# Tuning a minibinder against Orientia tsutsugamushi RuvC

The starting design was an 84-residue minibinder that laid two helices against RuvC, the crossover junction endodeoxyribonuclease of Orientia tsutsugamushi. Nothing was assayed: all structures and binding effects here are model predictions.

Target sequence: MIILGIDPSLVSTGWGVISISDSMVNYIDSGVIKTVSKDSLVLKLGNISLMIEKLITRFNPFHVAMEEVFINKNYSSSVTLIQARGAIMSVIGRYNIDFSEYAPNKIKKAIVGAGKAEKHQVQQMVKLLMHIKKAISKDESDALATAYTASVNQQIKII

Starting design: QDPFTLEEVEEAERNYERYFRNYLREYHHHHHHHGHHHHHHGFSEEDLLIAFFQYHQFRRAVAQLRLEILQSSEESEEERRRRQ

Backbone model:
């Protein structure tokens, strides 16, 4: 079972791909989709959509997971985040892939066992849990943490 | 790029064991005093299953990582000997 995790952002969308076999979670790949700062919003969203489609066709995930949006006092950054999420979700819908969202605290609980952890502890635990020896960015780590959270919830559903 | 040290693994293990033990204690206290049908945030039977599953996954990851740390140390020793 292959799971694609996504940490959406207009500027820098993180993605991570894991597999589950015999209740073991294995790292497959991760990366970041960066948009060109001078491109229009429409072009940025188009590029994100295209790259998500390439990931879906490359990895053929059983499930896609995304972090829930938290609306803050900076409305312009919240609007662009919602727009990026919409562009990503529209591709997932076209491919009819099973999809879930997880609150940030649920993701932290899945990684460190409690919902209260420092950001550096979360990244180190992501690498530990998925046996990732190479350096990964924060965006990749967040996407992998989201995918891992989905793996836990998907395995519990089967039971 | 730096590999995990044994100290970092042991610290993560201690922290996780403490969090897991605290959760089990709170779960038991919650259900012992309020009954099985009185669910508060984070104390459902599904939450317990998730906690045990995560603990099992954590234990597997730690065991594998300890083996990798040991193997890396042995390889470094053999490389030093070959240079002599």
């Amino acid at each position: 079972m292959i799971i694609l995790g996504i940490d959406p952002s207009l500027v820098s969308t993180g993605w991570g791909v894991i597999s589950i076999s015999d209740s073991m979670v294995n790292y497959i790949d991760s990366g970041v989709i960066k948009t060109v700062s001078k491109d229009s919003l429409v072009l940025k969203l188009g590029n994100i959509s295209l790259m998500i489609e390439k990931l879906i066709t490359r990895f053929n995930p059983f499930h896609v997971a995304m972090e829930e949006v938290f609306i803050n006092k900076n409305y312009s950054s919240s609007v662009t985040l919602i727009q990026a999420r919409g562009a990503i979700m529209s591709v997932i819908g076209r491919y009819n892939i099973d999809f879930s969202e997880y609150a940030p605290n649920k993701i932290k609980k899945a990684i460190v066992g409690a919902g209260k952890a420092e950001k550096h502890q979360v990244q180190q635990m992501v690498k530990l849990l998925m046996h990732i020896k190479k350096a990964i960015s924060k965006d990749e780590s967040d996407a992998l943490a989201t995918a891992y959270t989905a793996s836990v919830n998907q395995q519990i559903k089967i039971i | 790029q730096d590999p995990f040290t044994l100290e970092e693994v042991e610290e993560a293990e201690r922290n996780y064991e403490r969090y897991f033990r605290n959760y089990l204690r709170e779960y038991h206290h919650h259900h012992h005093h309020h009954g099985h049908h009185h669910h508060h945030h984070g104390f459902s039977e599904e939450d317990l299953l998730i906690a045990f599953f995560q603990y099992h996954q954590f234990r597997r990851a730690v065991a594998q990582l300890r083996l990798e740390i040991l193997q890396s140390s042995e390889e470094s020793e053999e490389e030093r000997r070959r240079r002599q």

Binder helix 2 supplied most of the contacts, running from target V152 and I156, past M125 and L129, to H131 and K133. Helix 1 reached the target loop at A114, and the binder's N-terminal loop lay against target L128. Each design added mutations to the parent, meaning the best binder up to that point.

## 1. A12G and F58N

Binder A12 grazed target M125 and L128, while F58 rested against M125 and L129. In the model, the pair seemed to hurt binding, and the parent stayed. No reliable complex emerged. Glycine can destabilize a helix and asparagine suits a greasy patch poorly, so either could have been responsible.

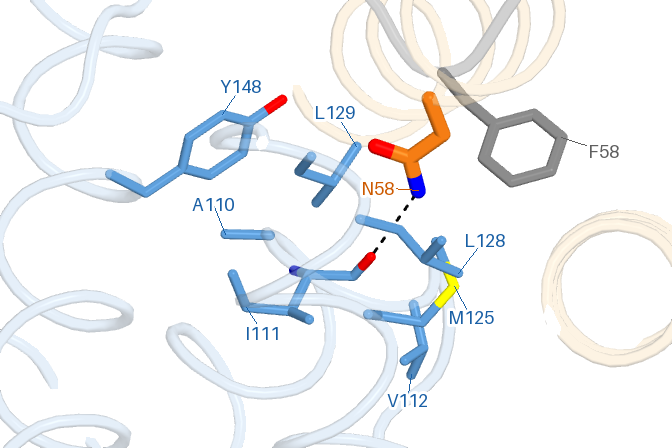
F58N near target M125, L128 and L129, with the old side chain gray, the new one orange and target residues blue. Throughout, dashed lines are the polar contacts of just the one model drawn; only those that persist from model to model count as bonds in the text.

## 2. N15L and Y19W

Binder N15 brushed target Q121, and Y19 lay against A114. The variant's predicted affinity was maintained, so the parent was kept. L15 made only glancing contacts, while W19 touched target G113 and hydrogen-bonded to its backbone. Binder I50 also lost target V152, so gains and losses may have cancelled.

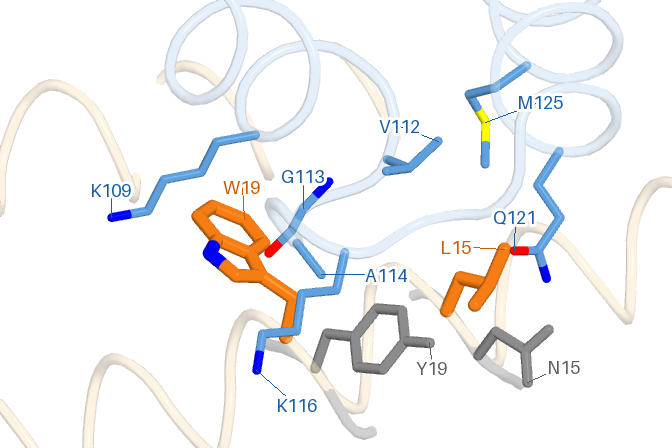
Y19W and N15L near target V112, G113, A114, Q121 and M125.

## 3. Q1I and F58V

Binder Q1 skimmed target K133, and F58 covered M125 and L129. The prediction: no real change in binding, and no new parent. I1 just reached target A135, and V58 kept M125 but lost L129. A smaller hydrophobic residue was apparently tolerable at 58.

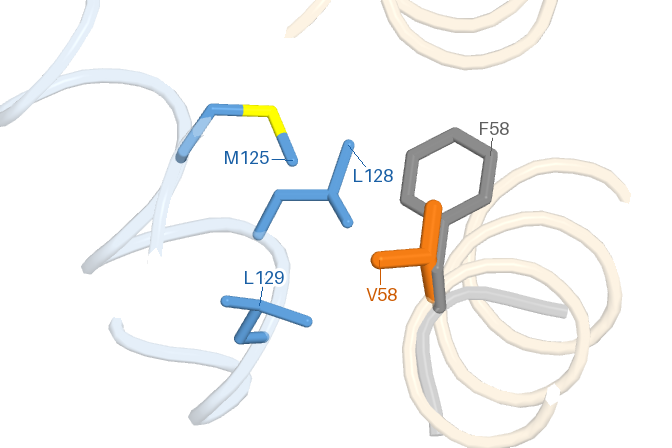
F58V beside target M125, L128 and L129.

## 4. Y19Q and E68V

Binder Y19 touched target A114, and E68 formed a salt bridge with K133. These mutations seemed to matter little for modelled binding and were dropped. Q19 hydrogen-bonded to the target's K116 backbone, and V68 leaned on H131, suggesting that the salt bridge was replaceable here.

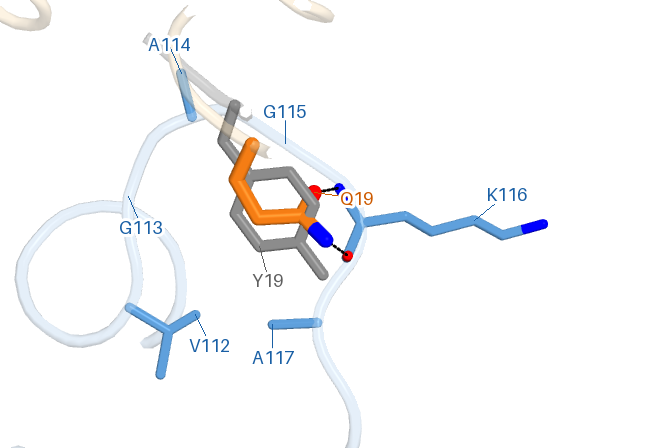
Y19Q along the target stretch from V112 to A117.

## 5. F4Y and N15E

Binder F4 sat against target Q124, K127 and L128, with N15 at the fringe of Q121. Predicted affinity decreased, leaving the parent in place. The model could not settle on a binding position, so there were no contacts to interpret. Burying the new hydroxyl or charge might have been costly.

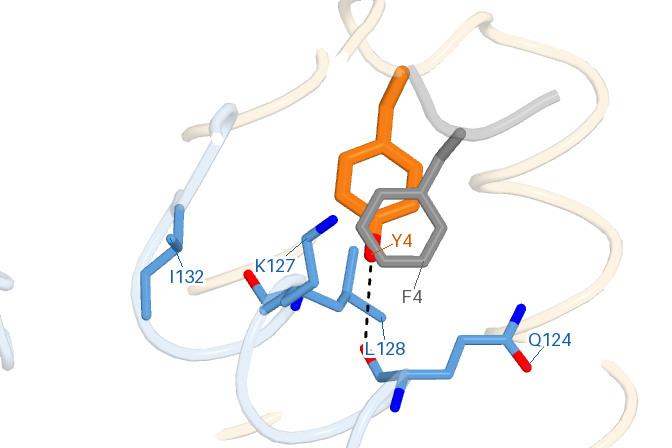
F4Y near target Q124, K127, L128 and I132.

## 6. Q54E and Q57S

Binder Q54 contacted target A110 and V152, and Q57 hydrogen-bonded to the S23 backbone. The computed result: a worse binder, which was discarded. Its placement was uncertain. Glutamate may have put a charge against nonpolar surface, or serine may have been too short to reach the target.

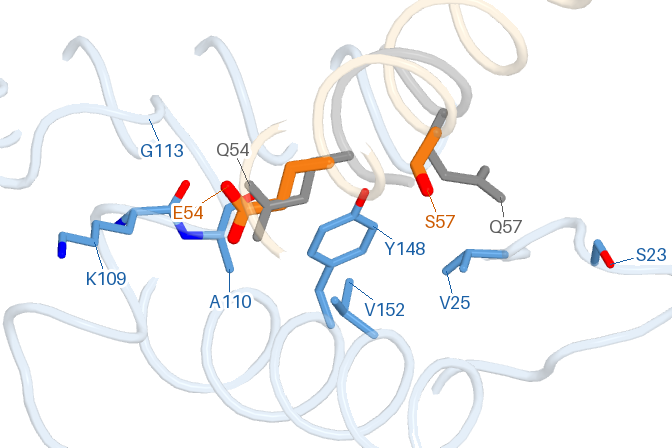
Q54E and Q57S near target S23, A110, Y148 and V152.

## 7. F4I and Q57V

Binder F4 touched target Q124, K127 and L128, while Q57 bonded to the S23 backbone. The pair appeared neutral for predicted binding, and the parent stood. I4 retained only target L128, and V57 traded the hydrogen bond for contact with S23 and Y148. Position 57 apparently did not need a polar residue.

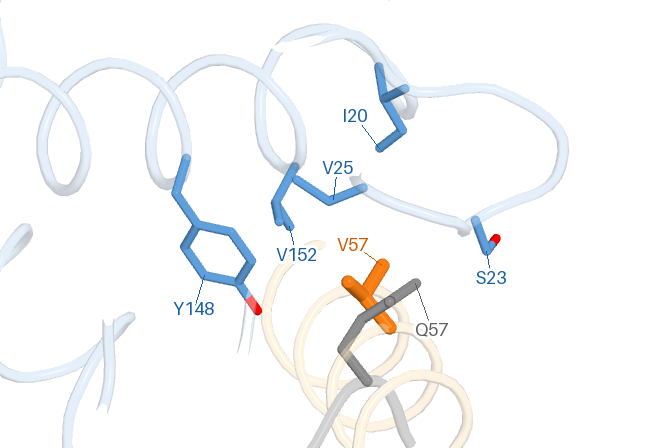
Q57V near target I20, S23, V25, Y148 and V152.

## 8. Q54I and A61K

Binder Q54 lay against target A110 and V152, and A61 against L129. This variant's expected affinity fell, and it was set aside. No trustworthy binding mode was found. A long, charged lysine may not have fitted where alanine did, although both designs that replaced Q54 had now suffered.

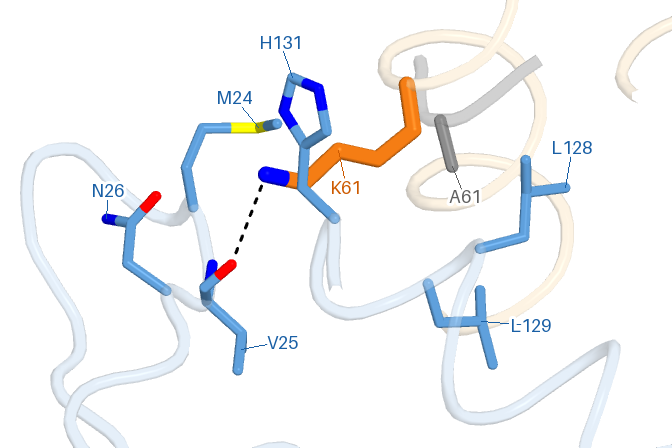
A61K near target V25, L128, L129 and H131.

## 9. Y19R and F53I

Binder Y19 met target A114, and F53 met V152 and Q155. The model's verdict: a better binder, and the new parent. R19 hydrogen-bonded to the backbone of target V112 and A114, while I53 kept Q155. Binder Y23 also picked up target A114, and L49 picked up I159. Arginine's several donors suit exposed carbonyls and might explain why this design outdid those with W19 or Q19, but F53I could have contributed.

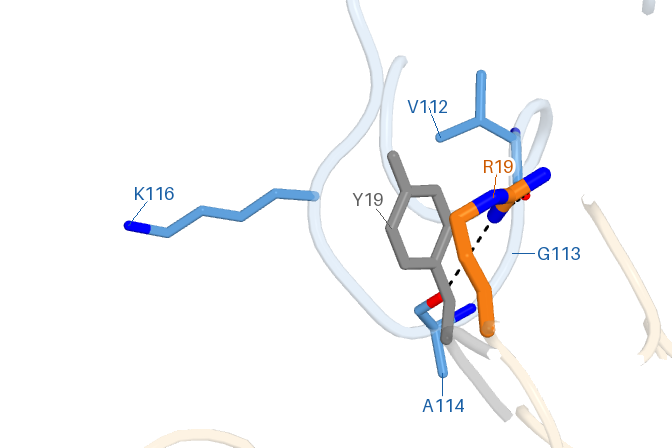
Y19R beside target V112, G113, A114 and K116.

## 10. V62I and Q64L

Binder V62 scarcely reached target L128, and Q64 rested on H131. Together the mutations seemed to weaken predicted binding, so design 9 remained the parent. I62 contacted target L128 more fully and L64 kept H131, so the contacts did not explain the decline.

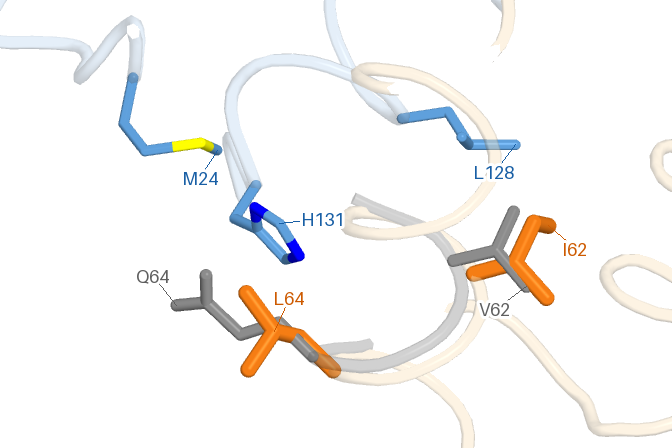
Q64L and V62I near target M24, L128 and H131.

## 11. A12I and Q64R

Binder A12 was in faint contact with target L128, and Q64 lay against H131. Computed affinity increased, and both mutations were carried forward. I12 nestled against target Q124 and L128, while R64 kept its H131 contact and hydrogen-bonded to N26 and H131. Binder Y16 also gained target V112. Better hydrophobic filling and longer polar reach were both plausible causes.

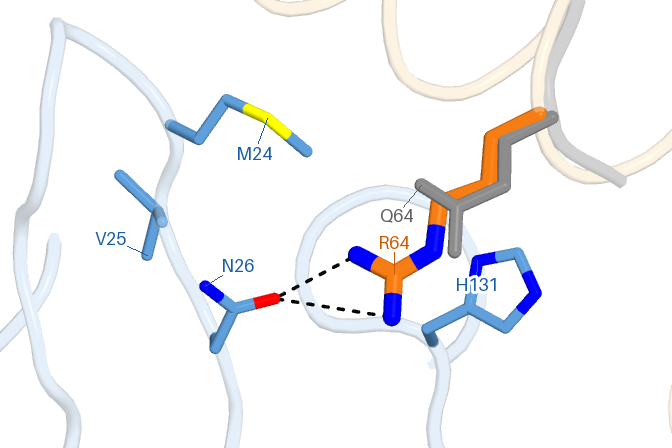
Q64R beside target M24, V25, N26 and H131.

## 12. I50A and Q57F

Binder I50 touched target I156, and Q57 hydrogen-bonded to Q155 and the S23 backbone. The forecast: a better binder, which became the parent. A50 nearly let go of target I156, but F57 settled among I20, S23, V25, Y148, S151, V152 and Q155. Binder H56 gained a hydrogen bond to target S23. The ring probably filled a largely hydrophobic pocket that serine or valine could not, though I50A was never tested separately.

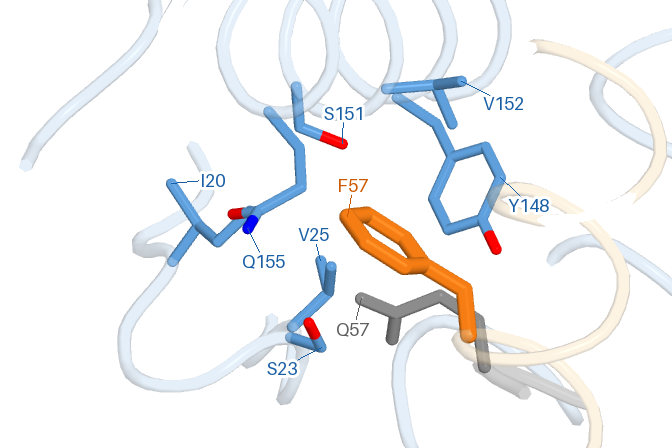
Q57F among target I20, S23, V25, Y148, S151, V152 and Q155.

## 13. Q1E and R19K

Binder Q1 lay against target K134, and R19 bonded to the V112 and A114 backbone. The pair seemed to hurt modelled binding badly and was rejected. E1 formed a salt bridge with target K127, but K19 lost both backbone bonds and only grazed K109 and G113. Binder I12 and Y16 also lost target L128 and V112, respectively. Positive charge alone apparently could not replace arginine's geometry, although E1 may also have shifted the binder.

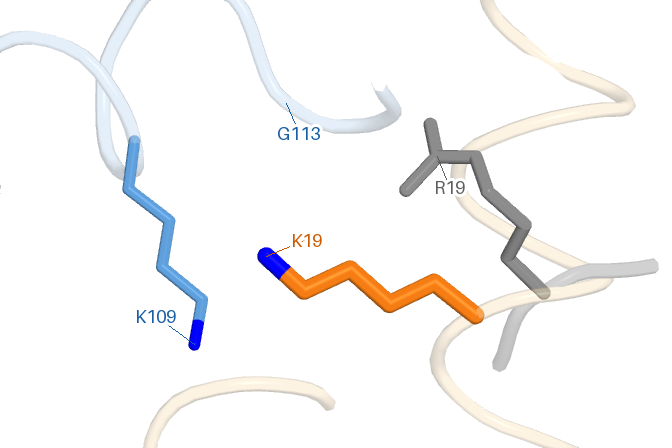
R19K near target K109 and G113, with the old binder superimposed on the new pose.

## 14. P3A and E68D

Binder P3 had no consistent target contact, while E68 touched and hydrogen-bonded to target H131 and paired with K133. Predicted affinity dropped sharply, and the parent was retained. A3 stayed clear of the target, and D68 kept only the salt bridge. Binder F4 lost target K127, and Y16 and R19 both lost V112. Either the shorter acid or a floppier N-terminal loop could have loosened the fit.

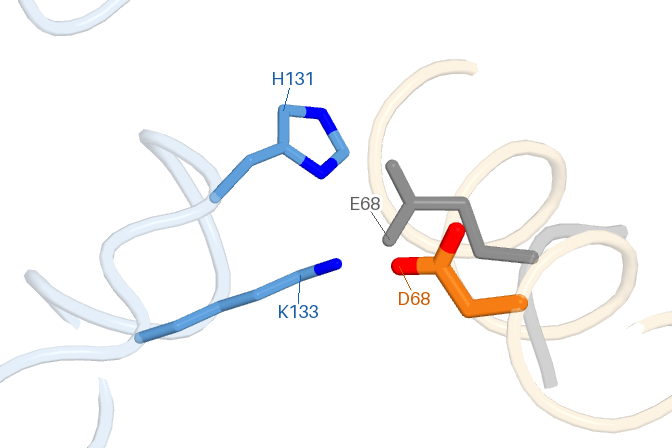
E68D beside target H131 and K133.

## 15. H30Y and E68D

Binder H30 made no lasting target contact, and E68 engaged target H131 and K133. The prediction: essentially unchanged binding, with the same parent. Y30 remained outside the interface, while D68 touched target H131 and kept the K133 salt bridge. Since aspartate was tolerated here, P3A became the likelier culprit in design 14, perhaps because proline had held the loop in shape.

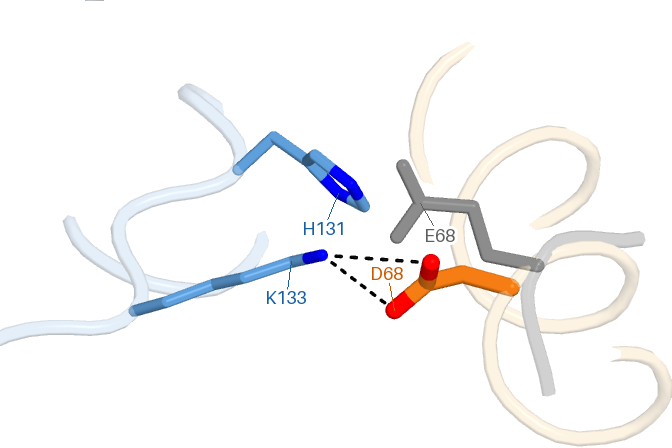
E68D near target H131 and K133.

## 16. L49I and R64A

Binder L49 brushed target I156, while R64 lay against M24 and H131 and hydrogen-bonded to N26 and the V25 backbone. These mutations seemed very damaging to predicted binding and were not kept. I49 remained peripheral, and A64 had no stable target contact. Binder R19 also lost its bond to target A114. Removing the R64 network was the likelier cause, consistent with the setback in the leucine design.

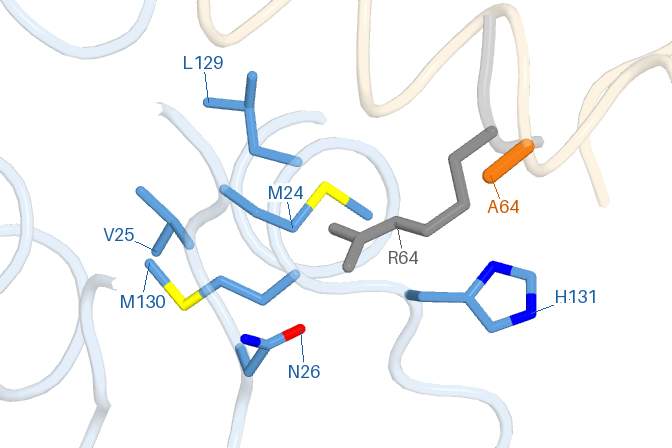
R64A near target M24, V25, N26 and H131.

## The final design and what the target wants

Design 12 was the best overall, carrying A12I, Y19R, I50A, F53I, Q57F and Q64R. It was predicted to bind far better than the starting design, with a confidently modelled interface.

Final sequence: QDPFTLEEVEEIERNYERRFRNYLREYHHHHHHHGHHHHHHGFSEEDLLAAFIQYHFFRRAVARLRLEILQSSEESEEERRRRQ

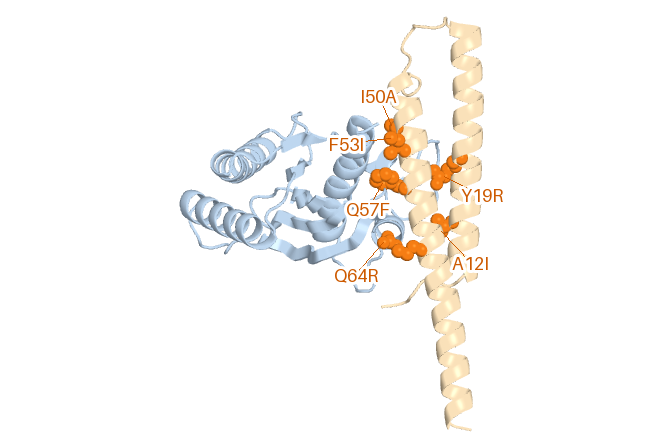
The whole final complex, with the target pale blue, the binder pale orange and side chains that differ from the start as orange spheres.

Because mutations came in pairs, individual credit remains an inference. The predictions favored a hydrophobic center: an aromatic ring at binder 57 in the pocket around target V25, Y148 and V152, isoleucine at 53 beside it, and nonpolar residues at 4, 12, 58, 61 and 65 over target M125, L128 and L129. They also favored an arginine on each flank, with binder R19 bonding to the backbone of target V112 and A114, and R64 to N26 and the V25 backbone. Binder 68 was more forgiving, despite its salt bridge with target K133.

The predictions argued against replacing either arginine or binder P3, and against adding polar or charged groups at binder 4, 58 or 61. More tentatively, they favored keeping binder Q54 and avoiding glycine at 12.